Tuning a minibinder against a DUF4304 domain-containing protein

The target is a DUF4304 domain-containing protein from Actinomycetota, or possibly one domain of it: MQPLTAQDVFRATMRDEIAPALRELGFKGSGQVYLLPSETHWAMLSFQKSASSDAAGVRFAVNFDVTTKQEWDHRRRAFGAPARPSPSWLSRGSIADQPWPGGGWMQHWWHLRINEAVRPLVDDVLSRIEHEALPAMRASMAKPSG

The starting design is an 82-residue minibinder: SLDFLENMSEKDLKKLFRVFFSIQEKIKEKQKKYQKKKKKKKKKGGKGDKKKGEEDDALLYILQQLRRAVYERFRAVEEEQQ

A model of the two together, with the target as the first chain:
Amino acid sequence: MQPLTAQDVFRATMRDEIAPALRELGFKGSGQVYLLPSETHWAMLSFQKSASSDAAGVRFAVNFDVTTKQEWDHRRRAFGAPARPSPSWLSRGSIADQPWPGGGWMQHWWHLRINEAVRPLVDDVLSRIEHEALPAMRASMAKPSG
Amino acid sequence: SLDFLENMSEKDLKKLFRVFFSIQEKIKEKQKKYQKKKKKKKKKGGKGDKKKGEEDDALLYILQQLRRAVYERFRAVEEEQQ
């Protein structure tokens, strides 16, 4: 049996910890892409894995976006976007670090390292999704469809 | 500054969006190839490799913001012409 890599731990953490919690928050999906079901909007949250990831560590960010289905259909007509959105098309927002002296407006990156406990990381990811991303997504979903 | 978008035609804004989208997809394809190579060898990336990966991550974020701005301007111009 080969040793687990950080990539293996990331997949298991997503499957066993993060995805079930996201489903309790109302998301549907698996792996790295999740949707909030809506008759009028596409609302997507996705996990972006960094190219810097390797066997010792995985870096990832959380991106999200909401658009009306009417606006999405316009984008399909104008640019040939797919019938179902993907992160390539629907990821204009990100969980980001707050402005602060010495802080920036950059995406927040979590770093899952081999041989470190994942529970604090999982708790932080889920807390920021619940308290930052989800409220922003729901606020956008409450707007009239265009 | 994105002020240059305000003088662009609908047609040119569409072209610009496609350019940024194409660059984004090329970066993602490069990242997929590199990750596949590292996975096959099960190796830890060097410090230079991690810095390059982080630079690509930042560029993807910038492209995301640029595509958003270009699309929003395209829609504004398109609506003005109706």

The binder meets the target with its second and third helices and the loop between them. At one end of the site, its aromatic side chains lie against target F79 and W89. In the middle, polar side chains reach the target loop carrying S88, S91 and R92. At the other end, charged side chains meet target S50 through D54 and target R59.

Every effect described here is judged from a predicted interface, so structures and outcomes alike are computed, not measured. Each variant is made from the best design so far, called the template, and compared with it. Residues belong to the binder unless marked as the target's.

Problem: Q35, in the second helix, hydrogen bonds to target Q7 and the backbone of target A51 and S53. Would the Q35->L variant be predicted to bind more weakly than the starting design, or more strongly?

Solution: Probably neither; they are roughly equal, and the template stays. Leucine gives up the hydrogen bonds but rests against target A51 and S53, which may offset the loss.

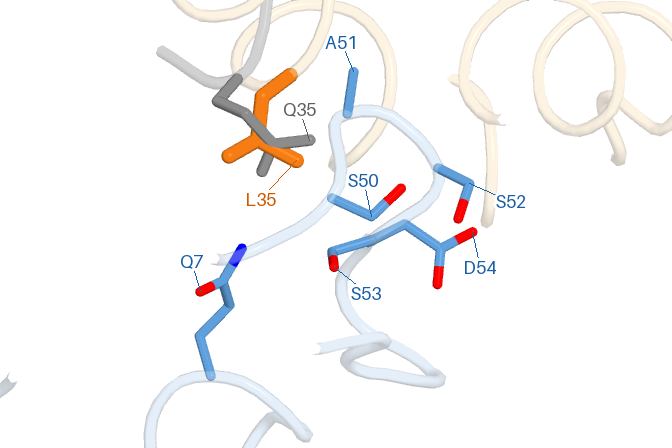
Q35->L near target Q7, A51 and S53, with the old side chain gray, the new one orange and target residues blue. The close-ups each come from a single predicted structure, whose polar contacts are dashed; the text goes by what most predictions agree on, which may be fewer bonds.

Problem: G45, in the loop, makes a backbone hydrogen bond to target D54, while R68, in the third helix, lies against target R92. Would you expect G45->I/R68->H to loosen the binder's hold?

Solution: No, the modelled hold tightens, and this variant becomes the template. I45 keeps the backbone bond and adds packing against target S52 and D54. H68 gains a hydrogen bond to target R92 and, being mostly neutral, may ease repulsion between the two sites. Either mutation, or both, could be responsible.

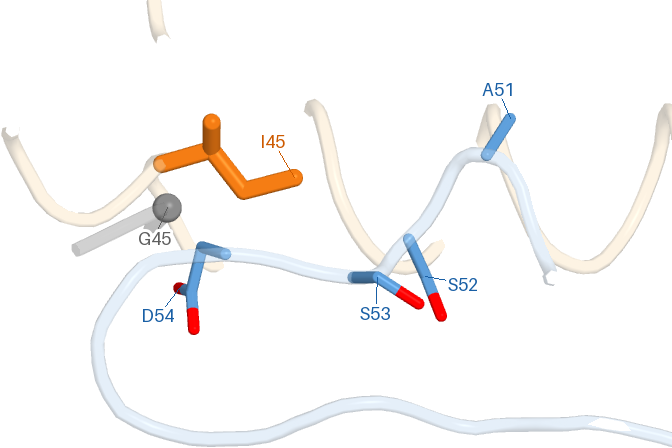
G45->I beside target S52, S53 and D54.

Problem: K50, in the third helix, touches target S52 and forms a salt bridge with target D54. Is predicted binding up, down or flat after K50->N?

Solution: Down, so K50 stays. Asparagine still touches target S52, but the salt bridge disappears, as do some contacts made by I45 and Q64. The acidic target D54 probably favors a long, positive partner.

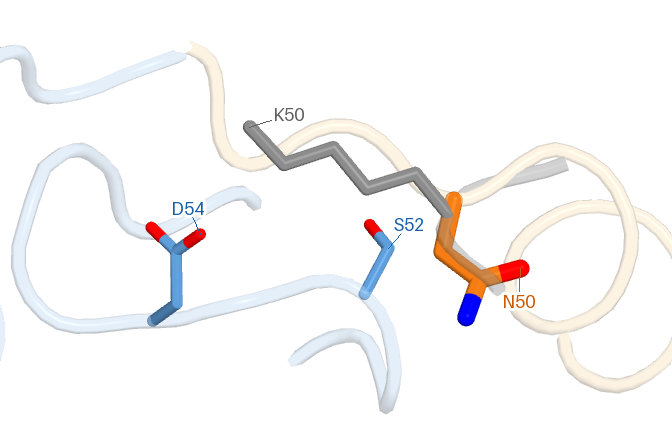
K50->N with target S52 and D54.

Problem: K39, in the second helix, sits near another positive residue, target R11. What consequence does K39->M have for binding?

Solution: Essentially none is predicted, and the template stands. Methionine removes the charge and settles against target Q7. The repulsion may have cost little, since a flexible lysine can turn toward water.

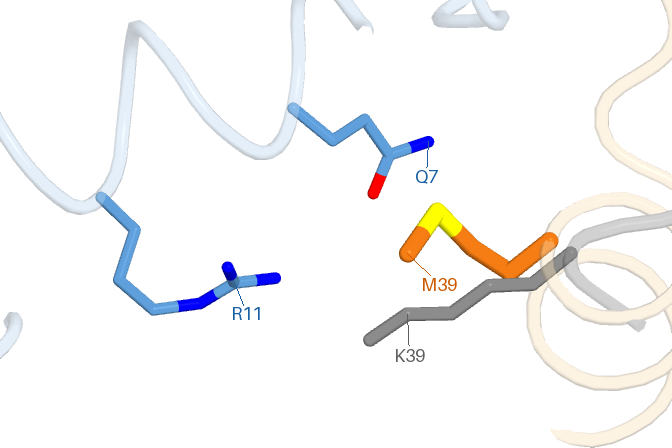
K39->M with target Q7 and R11.

Problem: In the second helix, L16 has no lasting target contact, while F17 nestles against target F79 and W89. What is your verdict on L16->V/F17->Y: tighter, looser or the same?

Solution: About the same in the prediction, so neither is kept. V16 also lacks a steady partner, and Y17 meets the same aromatic pair, although K14 and Q64 each shed a contact. Keeping the ring plausibly preserves the fit.

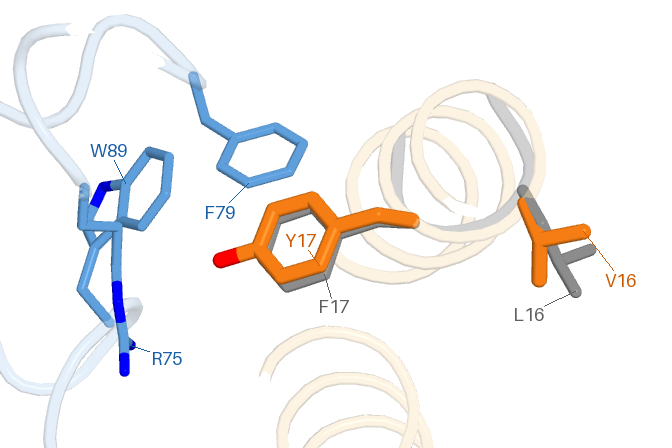
L16->V/F17->Y with target R75, F79 and W89.

Problem: In the third helix, E72 forms a salt bridge with target R92, and E78 hydrogen bonds to target H74. Would you estimate that E72->Y/E78->D improves, impairs or maintains binding?

Solution: It likely maintains predicted binding, and the template is unchanged. Neither new side chain holds a steady contact, while Q35 regains a bond to target Q7 that the template had lost. The two glutamate contacts appear dispensable, perhaps because water competes for them.

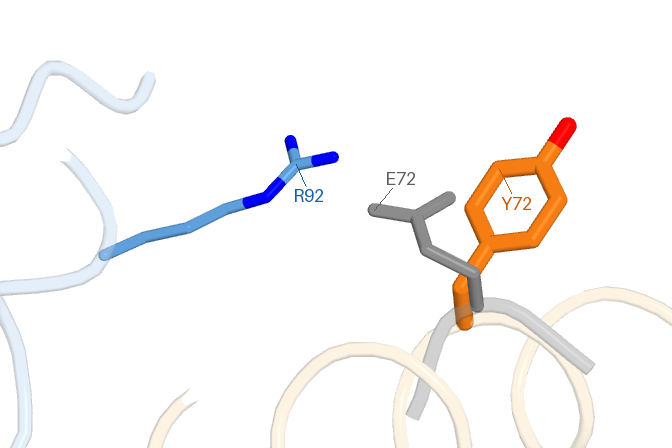
E72->Y with target R92.

Problem: K43, in the loop, only grazes target D54 and A55. R75, in the third helix, forms a salt bridge with target E71 and a hydrogen bond with target H74. Would K43->E/R75->K bind more weakly than the template, or more strongly?

Solution: Probably neither; computed binding is roughly equal, and the pair is set aside. E43 remains peripheral, and K75 keeps the salt bridge but leaves target H74. Hydrogen bonds elsewhere are both gained and lost, possibly balancing out.

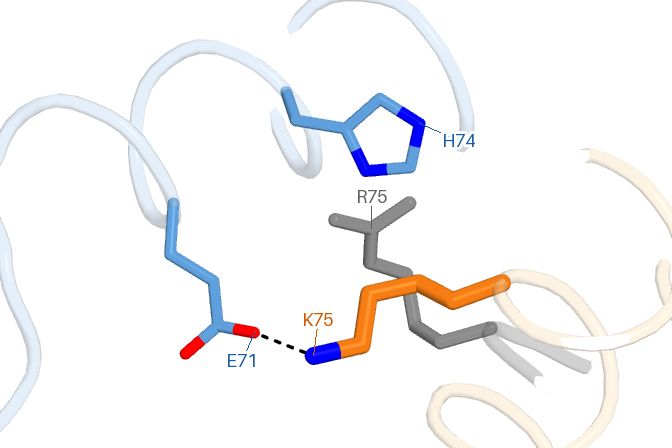
R75->K with target E71 and H74.

Problem: K39 still lies near the positive target R11. Would you expect K39->I to loosen the hold?

Solution: No, the predicted hold is about the same, and lysine stays. Isoleucine touches target Q7, while loop residues K42 and K43 pick up contacts with target T5 and A55. As with methionine, a nonpolar side chain here seems to offer no net advantage.

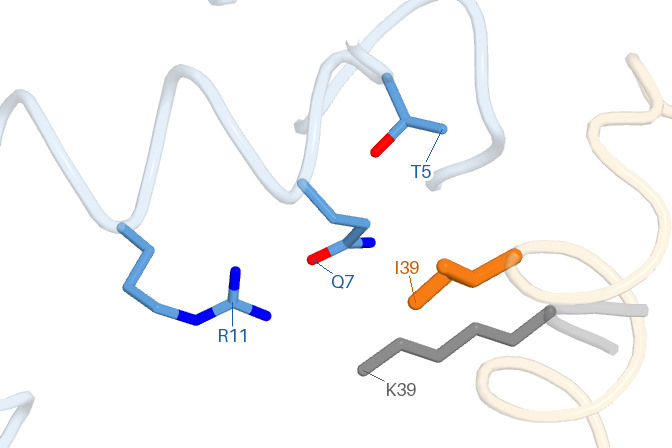
K39->I with target T5, Q7 and R11.

Problem: Q65, in the third helix, hydrogen bonds to the backbone of target R92. Up, down or flat: where does modelled binding go after Q65->R?

Solution: Flat, so the template remains. Arginine exchanges that bond for a salt bridge with target D97 and packing against target W105. Y61 also bonds to target D97, while K14 and Q64 lose contacts. The new interactions may simply replace the old in value.

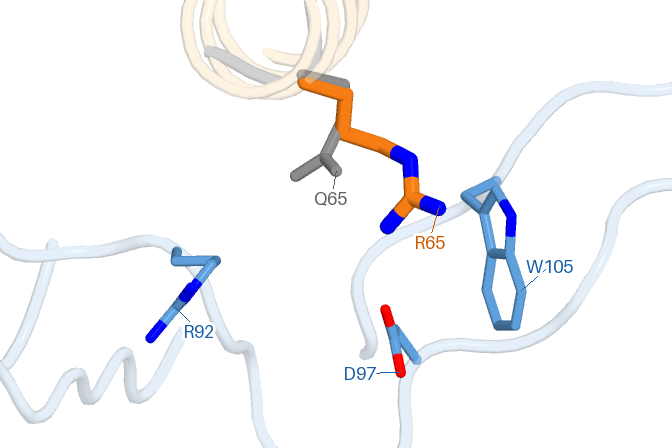
Q65->R with target R92, D97 and W105.

Problem: F21, in the second helix, rests against target S88 and W89. What does F21->L do to binding?

Solution: Predicted binding hardly changes, and F21 is retained. The smaller leucine loses target S88 but still reaches target W89. Nonpolar contact with that tryptophan may matter more than having a ring.

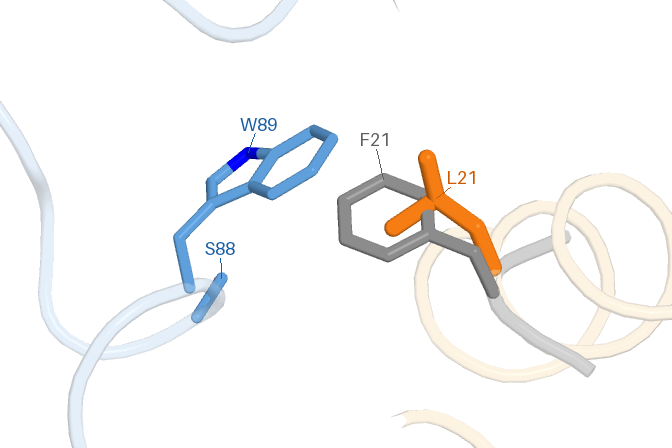
F21->L with target S88 and W89.

Problem: D57, in the third helix, hydrogen bonds to target S50, touches target W109 and forms a salt bridge with target R59. Is binding tighter, looser or the same with D57->E?

Solution: Looser, by prediction, so aspartate stays. Glutamate keeps all those partners and even adds a bond to the backbone of target A51, though Q64 slips off target R92. The contacts do not readily explain the result; the longer side chain may fit with some strain.

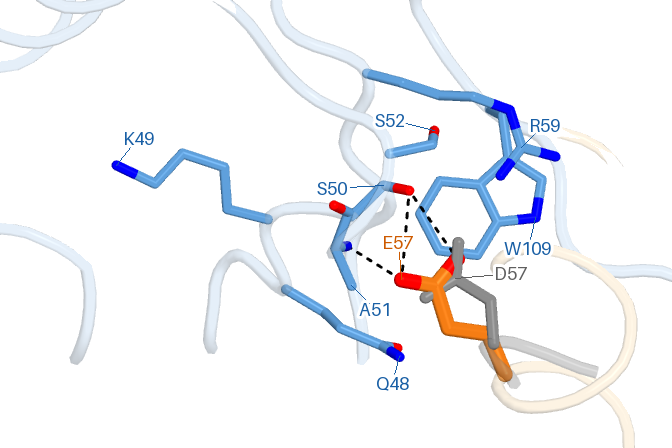
D57->E among target S50, A51, R59 and W109.

Problem: Q64, in the third helix, hydrogen bonds to the side chain and backbone of target S91 and leans on target S91 and R92. Do you estimate that Q64->R improves, impairs or maintains binding?

Solution: It is predicted to improve binding, and R64 enters the template. Arginine keeps the backbone bond and packing at target S91 and reaches target N63 and S94 with new hydrogen bonds. Q35 and K43 also gain bonds. Arginine's length and multiple donors probably suit this polar patch.

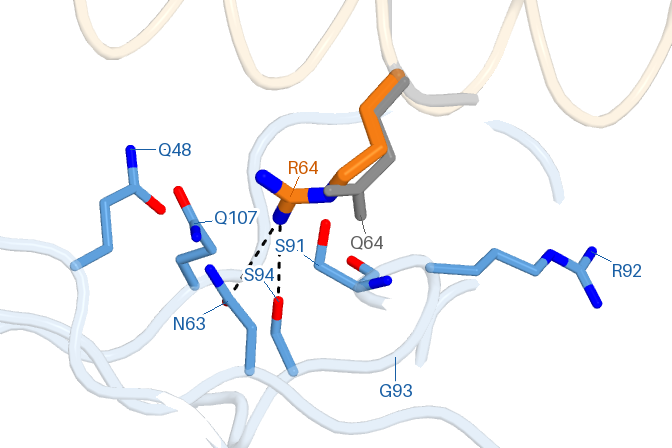
Q64->R among target Q48, N63, S91, R92 and S94.

Problem: R67, one helical turn along, hydrogen bonds to the backbone of target S88. Would the R67->H variant bind more weakly than the template, or more strongly?

Solution: More strongly, the prediction says, and it becomes the template. Histidine only brushes target S88, so its own contacts do not explain the gain. Its neighbor H68, however, now bonds to target R75 and the backbone of target W89. A shorter, less charged residue may help the surrounding side chains settle.

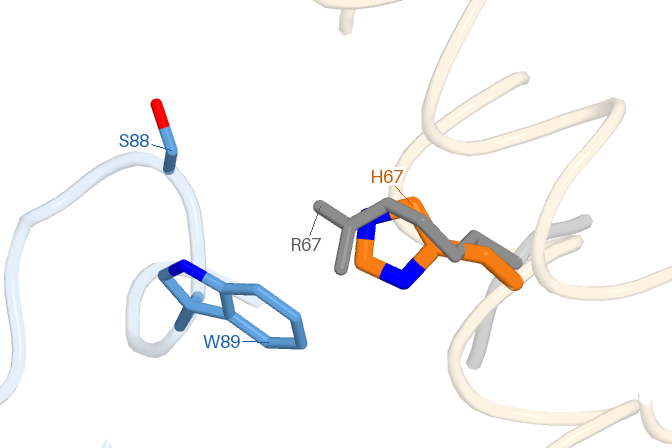
R67->H with target S88 and W89.

Problem: Q35 bonds to target Q7 and the backbone of target A51 and S53, as it did at the start. Would you expect Q35->M to loosen the hold?

Solution: No, the computed hold is about unchanged, and glutamine stays. Methionine keeps only the packing against target A51, whose backbone now bonds to K38. Together with the leucine variant, this suggests that the glutamine's hydrogen bonds are replaceable.

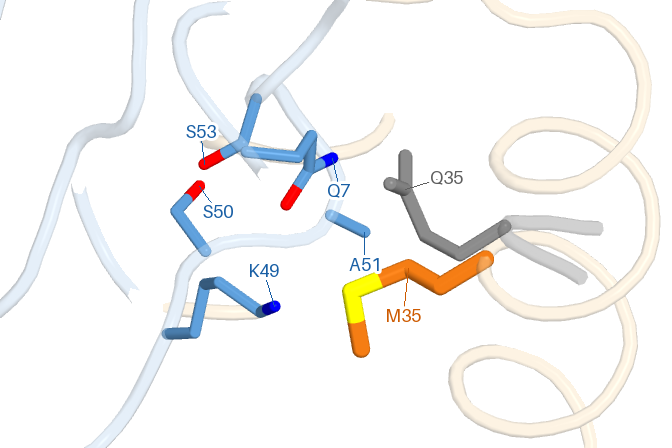
Q35->M with target Q7, A51 and S53.

Problem: E25, in the second helix, hydrogen bonds to target S88, while E78 now just skims target H74. Is predicted binding up, down or flat after E25->K/E78->D?

Solution: Down, and both mutations are dropped. Neither new residue has a steady partner, and H68 loses its bond to the backbone of target W89. Because E78->D was tolerated in an earlier pair, suspicion falls on the charge reversal and lost bond at position 25, but no variant isolates it.

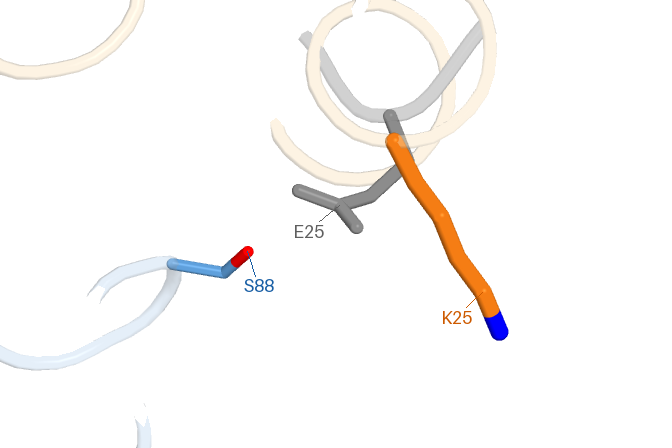
E25->K with target S88.

Problem: K38, late in the second helix, has no persistent target contact in this template. What consequence does K38->V have for binding?

Solution: Modelled binding becomes stronger, and V38 joins the template. Valine sits against target D54, and K50 gains a bond to the backbone of target S52. K39 now touches target Q7 and lies near target K49 instead of target R11. A compact, uncharged side chain may seat this helix end better against the target loop.

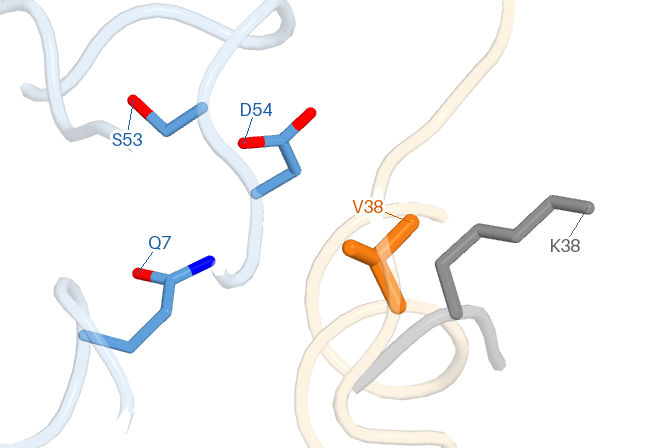
K38->V with target Q7, S53 and D54.

Problem: E72 still forms its salt bridge with target R92. What is your verdict on E72->R: tighter, looser or the same?

Solution: The same, as computed, so glutamate stays. Arginine puts a like charge near target R92, while K14 recovers a bond to the backbone of target A78. As the earlier tyrosine variant also suggests, this salt bridge probably contributes little.

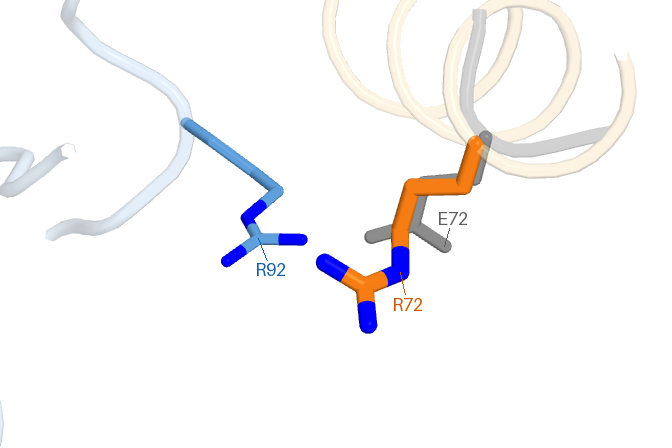
E72->R with target R92.

The best design carries K38->V/G45->I/Q64->R/R67->H/R68->H. Its interface is modelled with confidence, and it is predicted to bind far better than the starting design. Some details shift along the way: R64 now bonds to target Q48 instead of target N63 and S94, and H68 retains only its packing against target R92.

Its sequence is: SLDFLENMSEKDLKKLFRVFFSIQEKIKEKQKKYQKKVKKKKKKIGKGDKKKGEEDDALLYILRQLHHAVYERFRAVEEEQQ

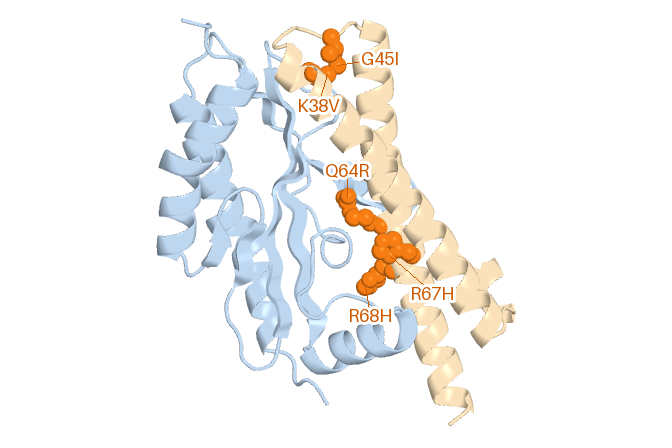
The whole final complex, with the target pale blue, the binder pale orange and side chains that differ from the start as orange spheres.

What does this target want from a binder? Around target S50 through D54, the predictions favor a positive K50 paired with target D54, a short acidic D57 beside target S50 and R59, and a compact nonpolar V38. In the middle, they favor a long hydrogen bond donor, R64, with histidine in place of arginine at 67. The branched I45 and the mostly neutral H68 are favored as a pair. F17, F21, Y71 and F74 cover the patch around target F79 and W89, where tyrosine at 17 or leucine at 21 is tolerated.

The predictions argue against replacing K50 with a short neutral residue, lengthening D57 and, less certainly, reversing the charge of E25 beside target S88. They are largely indifferent to the substitutions tried at 35, 39, 65, 72 and 75, even where these make or break a hydrogen bond or salt bridge.